Engineer: What is the target, and where does the antibody sit on it?

Analyst: It is a cystatin domain-containing protein from Rhododendron, possibly just one domain of it. The site is a helical face with neighbouring loops and strands. Every structure and outcome here is a computed prediction, and none comes from an assay.

Engineer: The target sequence is: MQGFDVGDIPGYVFVPVRPFVLYCRESLERIEGYAKFALDDYNKRNNTTYQIVKALKANVDVRTYYITFQVKDMAGSGSGSPTLNFQAKVETFQGQETVLFVAPEP

The starting antibody Fv, numbered sequentially along each chain, is: VH: QVQLQESGPGLVKPSQTLSLTCTVSAYSIGKYDVWNWIRQHPGKGLEWIGYILGTGSTYYNPSLKSRVTISRDTSKNQFSLKLSSVTAADTAVYYCARYEPPIELFSWGQGTTLTVSS VL: DIQMTQSPSSLSASVGDRVTITCRASQNIDNTLAWYQQKPGKVPKPLIYSASSLASGVPSRFSGSGSGTDFTLTISSLQPEDVATYFCHQSYSDTRTFGAGTKLELK

The predicted pose of the binder on its target:
């Protein structure tokens, strides 16, 4: 899954895809908002009921976000619902979001 | 290119509430755009006041938090600052600014001078 | 809050000189550091984002370096139009903070 695993990159090394910081509230709200947008698309297309738990990491290439996030399956209700990871590729352009890819992490 | 224009009264008396509006043009306010108020006191550096996202989520400088309200009106493509209980120490040039990651820079408005005087 | 300490607070240099201005953060901010130029009576103008990336329309004589806590703005050959105050800014935390500025004058 190109762009999801860039590793630790020293600040002096240029790469097309770079880590995006999740430490502040506006960055976290943005990334989890994009993840939820992609997850809603996945649920609609696949007739599933996953719900986002939290963003785990993000990388960015200009205006394309590569987001790894944890979800839980609401169809498997009950205590301790299992979680799994998803990956989404979300492009932002002129205030609009487009889901380029969304699936469970292999 | 996004264009930002501050508007407000120019002069405010002590203890009153400062109210400024930033009109955004050539760009619609998006959900995760970060819209800021920043001020610069005479002969001093820049002080960040707070931001609002297009979603309405706000965060304020802790030193000003008790006196600050930032709001937005997406139908008018505007966001606003209210600063209560002003004193002479609040005299400054006030800027609105857009912050749009992943290009982590402010795009600044023109600035408006606000003077607090009797 | 993350404190941003700029040095020097002021300097004088001649046209053609290499000028270096530093900014130190009170804690690690990764590369979330920007530089701005402000001329008297003007709005701040962006120069550098992400510590080392040149903003659009900025002359190539400007460059930025550093990561973590120590950052540098360099002007490779000072021009008369570069007389200004320079500010660093961090966007690592929600509470955005600026350095106090470095006033650059011609000798």
């Amino acid at each position: 899954m190109q762009g999801f695993d860039v590793g630790d990159i020293p600040g002096y090394v240029f790469v097309p895809v770079r880590p995006f910081v999740l430490y502040c509230r506006e960055s976290l709200e943005r990334i989890e908002g994009y993840a939820k947008f992609a997850l809603d698309d996945y649920n609609k297309r696949n007739n599933t009921t996953y719900q986002i738990v939290k963003a785990l990491k993000a990388n960015v290439d200009v205006r394309t976000y590569y987001i790894t996030f944890q979800v839980k399956d609401m169809a498997g209700s009950g205590s301790g619902s299992p979680t799994l990871n998803f990956q989404a590729k979300v492009e932002t352009f002129q205030g609009q979001e487009t889901v380029l890819f969304v699936a469970p992490e292999p | 290119q996004v264009q930002l224009q501050e508007s407000g009264p120019g002069l405010v008396k002590p203890s009153q509430t400062l109210s400024l509006t930033c009109t955004v043009s050539a760009y619609s306010i998006g959900k995760y755009d970060v819209w800021n108020w920043i001020r610069q006191h005479p002969g001093k550096g820049l002080e960040w006041i707070g931001y609002i996202l297009g979603t309405g989520s706000t965060y304020y400088n802790p030193s000003l938090k008790s006196r600050v309200t930032i709001s937005r009106d997406t139908s008018k493509n505007q966001f606003s600052l209210k600063l209560s209980s002003v004193t002479a120490a609040d005299t400054a040039v006030y800027y609105c600014a857009r912050y749009e990651p992943p290009i982590e820079l402010f795009s600044w408005g023109q600035g408006t001078t606000l003077t607090v005087s009797s | 809050d993350i404190q941003m300490t700029q040095s020097p607070s002021s300097l004088s240099a001649s046209v053609g000189d290499r000028v270096t201005i530093t900014c130190r953060a009170s804690q690690n901010i990764d590369n979330t550091l920007a530089w701005y130029q402000q001329k008297p009576g003007k709005v701040p103008k962006p120069l550098i984002y992400s510590a080392s990336s040149l903003a659009s329309g900025v002359p190539s004589r400007f460059s930025g370096s550093g990561s973590g806590t120590d950052f540098t703005l360099t002007i490779s050959s000072l021009q008369p139009e570069d007389v200004a105050t320079y500010f660093c800014h961090q966007s690592y935390s929600d509470t955005r903070t600026f350095g106090a500025g470095t006033k650059l004058e011609l000798k």

How do they meet?

Analyst: Heavy CDR-H1 and CDR-H2 cover the target's helical Glu26, Glu29 and Arg30, while CDR-H3 reaches its Phe20 and Val60. Light CDR-L3 meets target Tyr23 through Glu26. Residues I call heavy or light belong to the antibody, and the rest to the target.

Engineer: The first variant has serine in place of heavy Thr55, which hydrogen-bonds to Glu29, and tyrosine in place of light Asp30, which grazes Val21 and Tyr23. What happens?

Analyst: The pair is predicted to weaken binding. Serine keeps the hydrogen bond and tyrosine rests against Tyr23, so the contacts don't explain the loss. The starting design remains our template, the best so far, on which each variant is built.

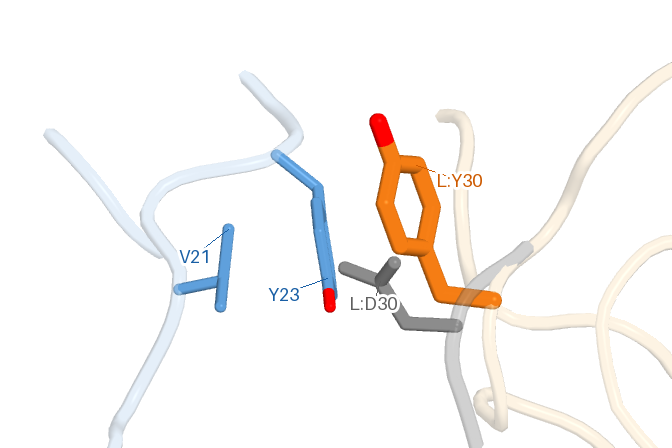
Tyrosine in place of light Asp30 near target Val21 and Tyr23, with the old side chain gray, the new one orange and target residues blue. Here and below, any dashes link polar atoms that lie close in one sampled model; a bond that most other predictions lack is treated as absent in the text.

Engineer: What about valine in place of heavy Tyr32 and isoleucine in place of heavy Val34? Tyr32 lies across Glu29, Arg30, Gly33 and Tyr34, with a backbone hydrogen bond to Arg30. Val34 touches Glu26.

Analyst: Binding is predicted to weaken sharply, and no reliable placement emerges. Valine probably cannot cover the helix as the ring does, though isoleucine may contribute.

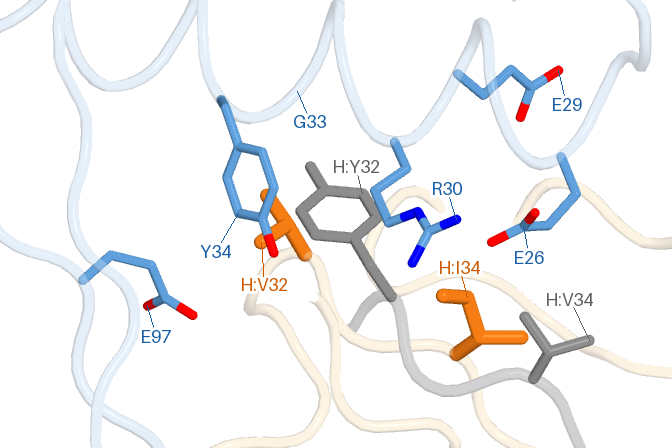
Valine in place of heavy Tyr32 and isoleucine in place of heavy Val34, near target Glu26, Glu29, Arg30 and Tyr34.

Engineer: And alanine in place of that same Tyr32, with arginine in place of heavy Leu53, which leans on Glu26 and Glu29?

Analyst: That is predicted to diminish binding. Alanine retains only the backbone bond. Arginine forms a salt bridge with Glu29 but sits near the positive Arg30, so lost packing and repulsion may both matter.

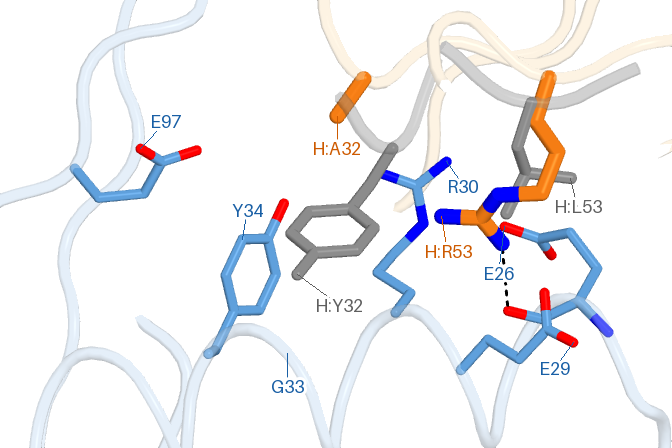
Alanine in place of heavy Tyr32 and arginine in place of heavy Leu53, near target Glu26, Glu29 and Arg30.

Engineer: Next is threonine in place of heavy Ser28 and aspartate in place of heavy Glu100. Neither original has a consistent contact.

Analyst: These are predicted to strengthen binding, and both enter the template. Asp100 forms a salt bridge with Arg63, Thr28 brushes Gln94, and heavy Tyr27 gains a hydrogen bond to the Gly95 backbone. The shorter acid may position its charge better, but the credit cannot be divided.

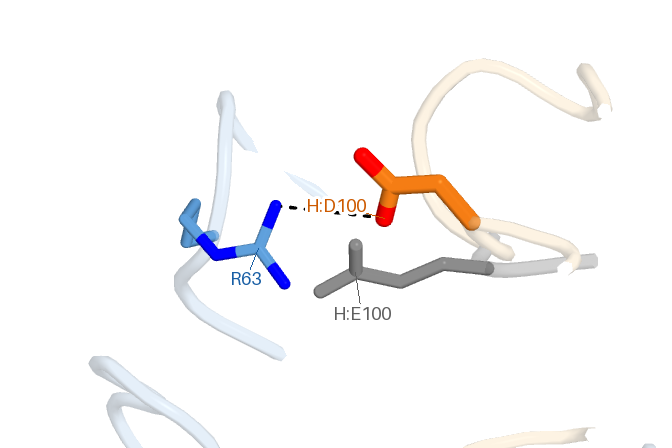
Aspartate in place of heavy Glu100, with target Arg63.

Engineer: Now asparagine in place of heavy Tyr27, which touches Gln94 and bonds to Gly95, plus lysine in place of heavy Leu53, over Glu26 and Glu29?

Analyst: Together they are predicted to diminish binding greatly, leaving no dependable model of the complex. Both trade nonpolar surface for polar groups, which may remove support at separate parts of the site.

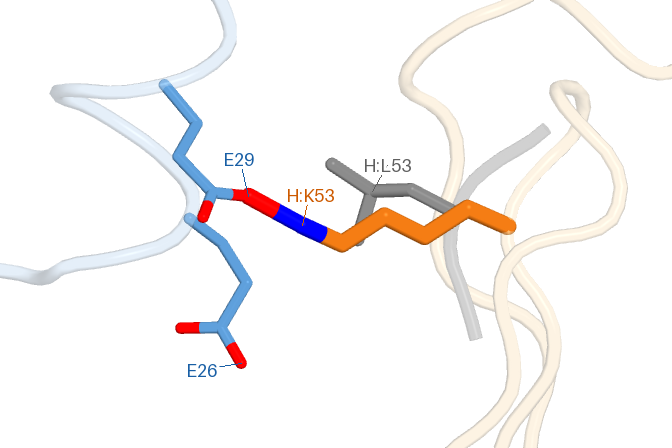
Lysine in place of heavy Leu53, near target Glu26 and Glu29.

Engineer: How about proline in place of heavy Val34, against Glu26, and arginine in place of light Thr32, against Tyr23?

Analyst: Predicted binding is essentially unchanged, so the template stays. Proline still touches Glu26, while arginine reaches Val21 and hydrogen-bonds to Tyr23. Heavy Leu53 leaves Glu26 and heavy Thr55 loses its bond to Glu29, perhaps cancelling the gains.

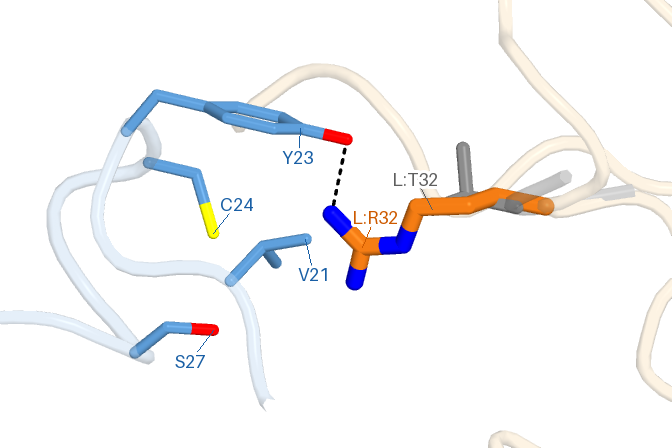
Arginine in place of light Thr32, near target Val21 and Tyr23.

Engineer: Take leucine in place of heavy Tyr27, the partner of Gln94 and Gly95, and threonine in place of heavy Ile103, which skims Arg18.

Analyst: This variant is predicted to weaken binding. Threonine still skims Arg18 and leucine still meets Gln94, but the hydrogen bond to Gly95 disappears, a plausible cost.

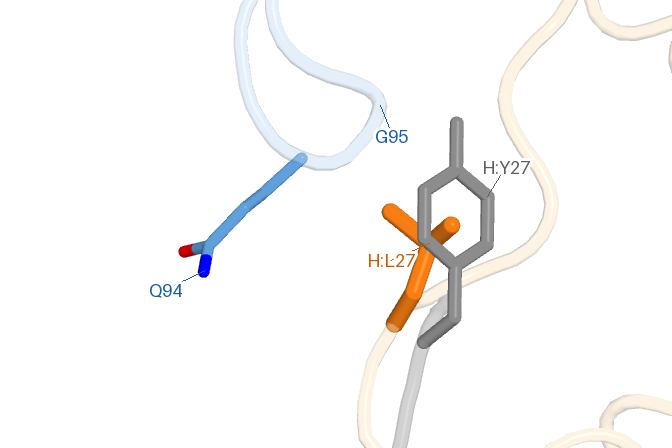
Leucine in place of heavy Tyr27, near target Gln94 and Gly95.

Engineer: What of glutamate in place of heavy Pro101, nestled against Phe20 and Arg30, with tyrosine in place of light Asp30, which now touches and hydrogen-bonds to Tyr23?

Analyst: Binding is predicted to diminish steeply, even though glutamate keeps those neighbours, pairs with Arg30 and bonds to Tyr65. Light Tyr30 lacks the bond to Tyr23. Proline's rigidity may also hold CDR-H3 in a useful shape.

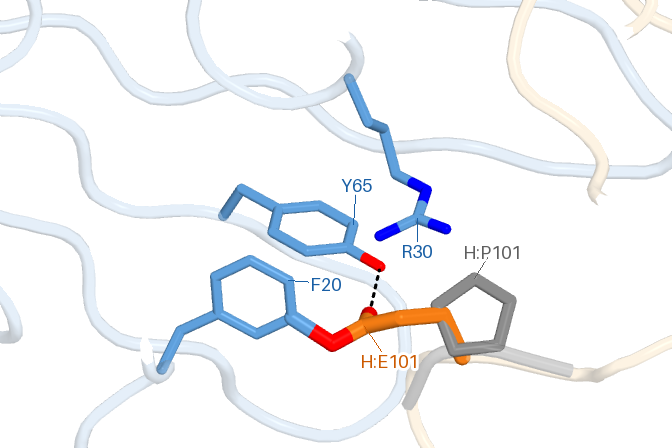
Glutamate in place of heavy Pro101, among target Phe20, Arg30 and Tyr65.

Engineer: Suppose we have histidine in place of heavy Val34, beside Glu26, and lysine in place of heavy Thr55, bonded to Glu29.

Analyst: They are predicted to weaken binding severely. Histidine hydrogen-bonds to Glu26 and lysine pairs with Glu29, but heavy Tyr32 and Leu53 lose contact with Glu29, and Tyr32 loses its bond to Arg30. The larger side chains may crowd their neighbours off the helix.

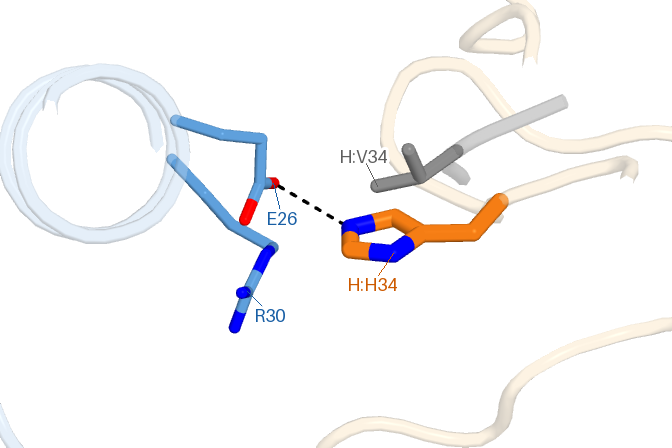
Histidine in place of heavy Val34, near target Glu26 and Arg30.

Engineer: Then glutamate in place of light Asp30 and arginine in place of light Thr32? Both originals touch Tyr23, and Asp30 hydrogen-bonds to it.

Analyst: This combination is predicted to boost binding and becomes the template. Both new residues hydrogen-bond to Tyr23, and arginine also lies against Val21. Longer polar side chains seem to suit this loop, though arginine brought no net gain when paired with heavy Pro34.

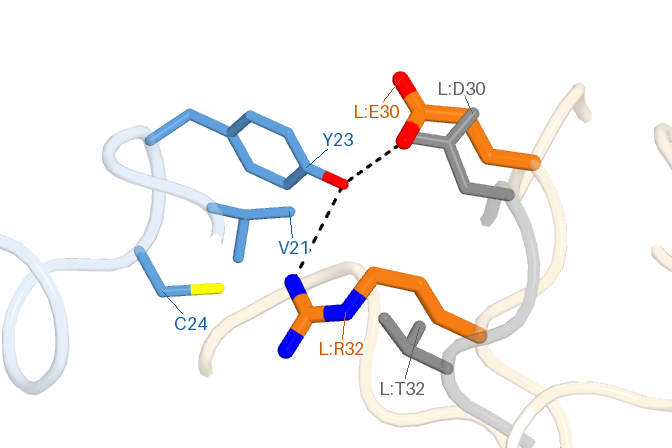
Glutamate in place of light Asp30 and arginine in place of light Thr32, near target Val21 and Tyr23.

Engineer: Consider serine in place of heavy Thr55, bonded to Glu29, this time with leucine in place of heavy Phe106, which has no regular target contact.

Analyst: Binding is predicted to weaken. Serine keeps its bond and leucine stays clear of the target, while light Glu30 loses its bond to Tyr23. The contacts give no direct explanation.

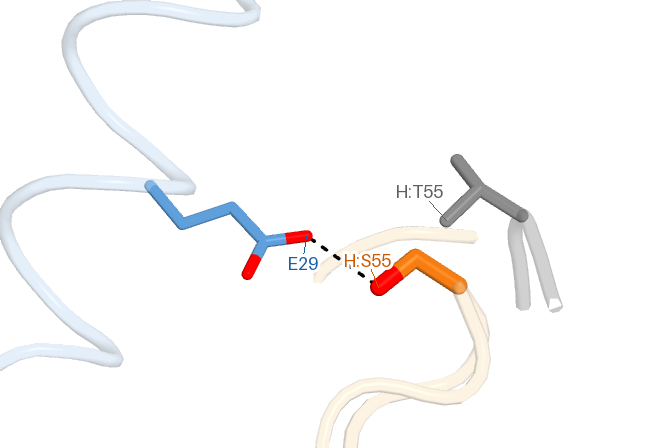
Serine in place of heavy Thr55, with target Glu29.

Engineer: What about arginine in place of heavy Tyr32, which spans the helix, and lysine in place of heavy Thr55, at Glu29?

Analyst: The pair is predicted to diminish binding drastically. Arginine reaches Gly33 and Tyr34 and pairs with Glu97, but the antibody shifts. Lysine hardly meets Glu29, and heavy Leu53 and Ser57 let go of it. The new salt bridge apparently cannot repay those losses.

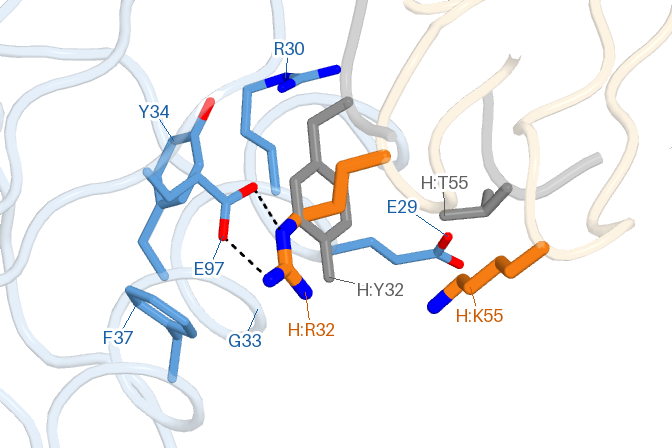
Arginine in place of heavy Tyr32 and lysine in place of heavy Thr55, near target Glu29, Tyr34 and Glu97.

Engineer: Now histidine in place of heavy Tyr99, which grazes Glu26, and tyrosine in place of heavy Asp100, paired with Arg63. With them comes tryptophan in place of both light Tyr49, brushing Arg18, and light Tyr92, against Tyr23.

Analyst: The set is predicted to weaken binding. His99 has no lasting contact, Tyr100 trades the salt bridge for Ile9, Val62, Tyr65 and Thr92, and the tryptophans meet Val15 and Tyr23. The antibody moves and light Glu30 leaves Tyr23, possibly because of the added bulk.

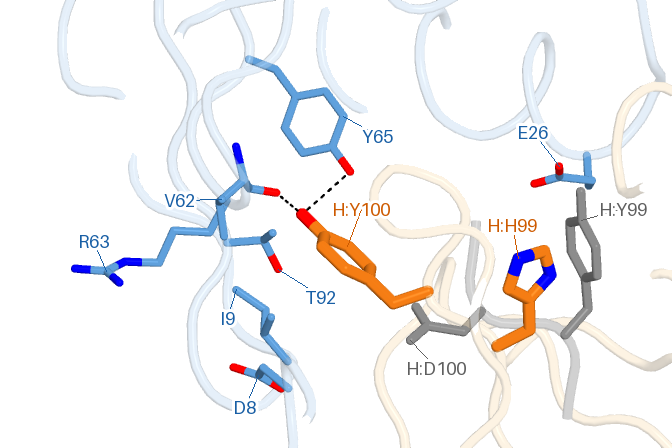
Tyrosine in place of heavy Asp100 and histidine in place of heavy Tyr99, near target Ile9, Glu26, Arg63 and Tyr65.

Engineer: And asparagine in place of both heavy Tyr32, on the helix, and light Asp94, which touches Cys24 and Arg25 and bonds to the Arg25 backbone?

Analyst: Binding is predicted to weaken dramatically, with no trustworthy arrangement of the complex. Losing the ring is again a likely cause, but removing an acid beside Arg25 could matter too.

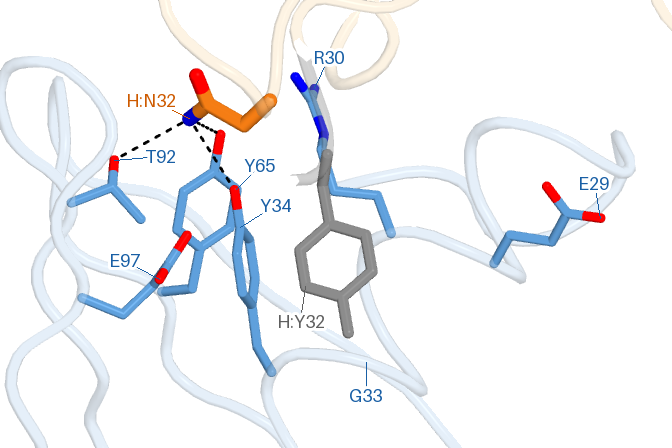
Asparagine in place of heavy Tyr32, near target Glu29, Arg30, Gly33 and Tyr34.

Engineer: How about lysine in place of heavy Ser57, hydrogen-bonded to Glu29, and glycine in place of light Ser50, just touching Arg18?

Analyst: Those substitutions are predicted to diminish binding. Lysine pairs with Glu29, but heavy Thr55 loses its bond there, and glycine has no steady partner. Lysine may simply displace an existing interaction.

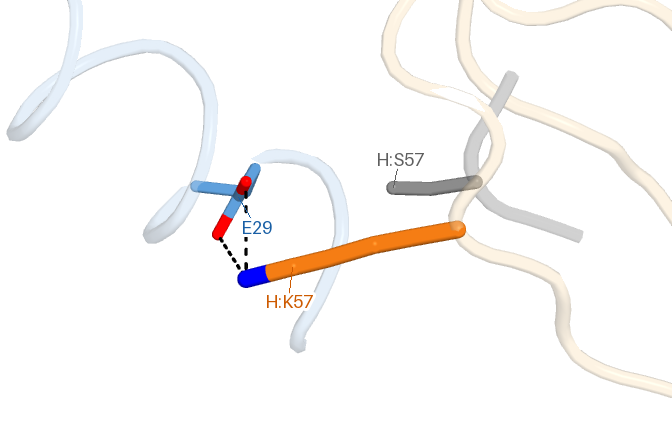
Lysine in place of heavy Ser57, with target Glu29.

Engineer: Next, aspartate in place of heavy Gly30 and phenylalanine in place of heavy Tyr99, which graze Gly95 and Glu26 respectively. Add threonine in place of heavy Pro102, against Val60 and Val62, and alanine in place of light Tyr49, brushing Arg18.

Analyst: This variant is predicted to weaken binding. Phe99 changes little and Ala49 loses touch. Asp30 meets Gly95 but approaches the negative Glu97, while Thr102 leaves the valines for Arg18 and Tyr65. Repulsion and lost nonpolar contact are both plausible causes.

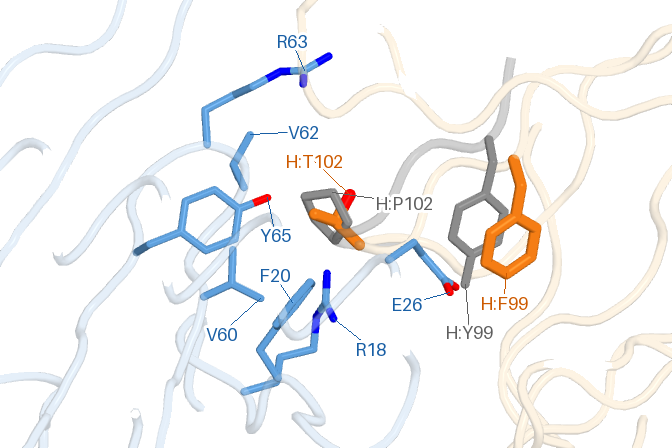
Threonine in place of heavy Pro102 and phenylalanine in place of heavy Tyr99, near target Arg18, Glu26, Val60 and Tyr65.

Engineer: What about tyrosine in place of heavy Thr58, which has no stable contact, and glutamate in place of light Arg32, which touches Val21 and bonds to Tyr23?

Analyst: Binding is predicted to diminish. Tyr58 finds no partner, and glutamate only skims Val21. The missing Tyr23 bond may be responsible, although heavy Pro102 also leaves Val60.

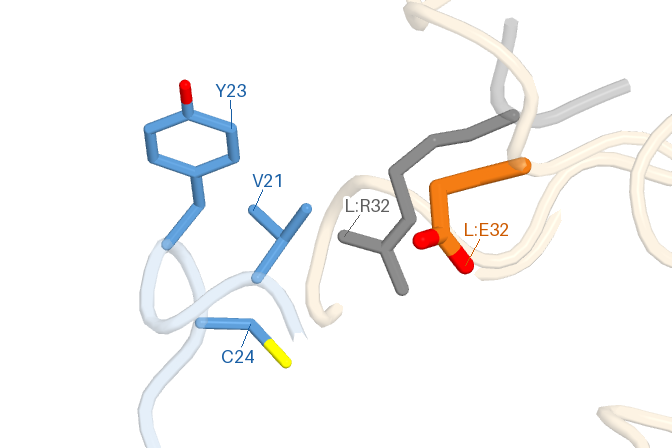
Glutamate in place of light Arg32, near target Val21 and Tyr23.

Engineer: Take proline in place of heavy Val34, phenylalanine in place of heavy Leu53, lysine in place of heavy Tyr99, and serine in place of light Arg96. The first two originals rest on Glu26, Leu53 also on Glu29. Tyr99 grazes Glu26, and Arg96 forms a salt bridge with it.

Analyst: Together these are predicted to strengthen binding, and all join the template. Lys99 takes over the salt bridge as Ser96 withdraws, while Pro34 and Phe53 preserve the packing. Heavy Thr28 gains hydrogen bonds to Gln94 and Gln96, though heavy Thr55 loses its bond to Glu29. Moving the positive charge may seat the antibody better, but no substitution is isolated.

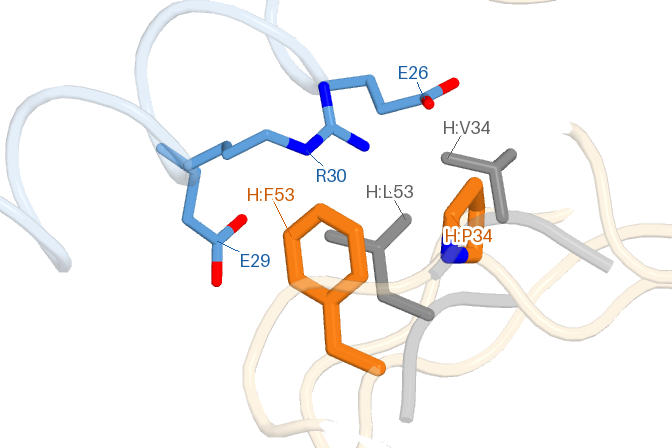
Phenylalanine in place of heavy Leu53 and proline in place of heavy Val34, near target Glu26, Glu29 and Arg30.

Engineer: Which design is best overall?

Analyst: That last one, which is predicted to bind far more strongly than the start, with a confidently modelled interface. It carries heavy Thr28, Pro34, Phe53, Lys99 and Asp100, and light Glu30, Arg32 and Ser96.

Its sequence is: VH: QVQLQESGPGLVKPSQTLSLTCTVSAYTIGKYDPWNWIRQHPGKGLEWIGYIFGTGSTYYNPSLKSRVTISRDTSKNQFSLKLSSVTAADTAVYYCARKDPPIELFSWGQGTTLTVSS VL: DIQMTQSPSSLSASVGDRVTITCRASQNIENRLAWYQQKPGKVPKPLIYSASSLASGVPSRFSGSGSGTDFTLTISSLQPEDVATYFCHQSYSDTSTFGAGTKLELK

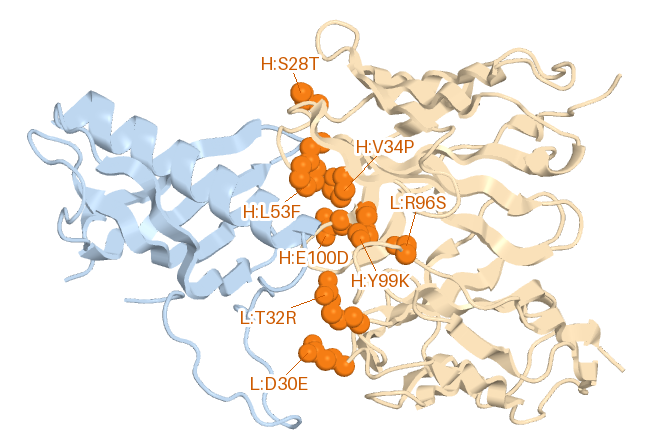
The final complex, with the target pale blue, the antibody pale orange and side chains that differ from the start as orange spheres.

Engineer: So what does this target want from a binder?

Analyst: Substitutions always come in groups here, so single positions remain inferences. On the target's helix, the predictions favor tyrosine at heavy 32, a compact residue at heavy 34, a nonpolar one at heavy 53, and a positive partner for Glu26, as heavy Lys99 supplies.

Around it, they favor heavy Pro101 and Pro102 against Phe20 and Val60, and heavy Tyr27 and Thr28 along Gln94 to Gln96. Target Tyr23 suits long hydrogen-bonding side chains at light 30 and 32, with light Tyr92 alongside and light Asp94 at Arg25.

They disfavor replacing heavy Tyr32 or those prolines, and putting tyrosine at light 30. Above all, avoid assuming that an extra salt bridge helps: every variant with a positive residue at heavy 53, 55 or 57, near Glu29, is predicted to weaken binding.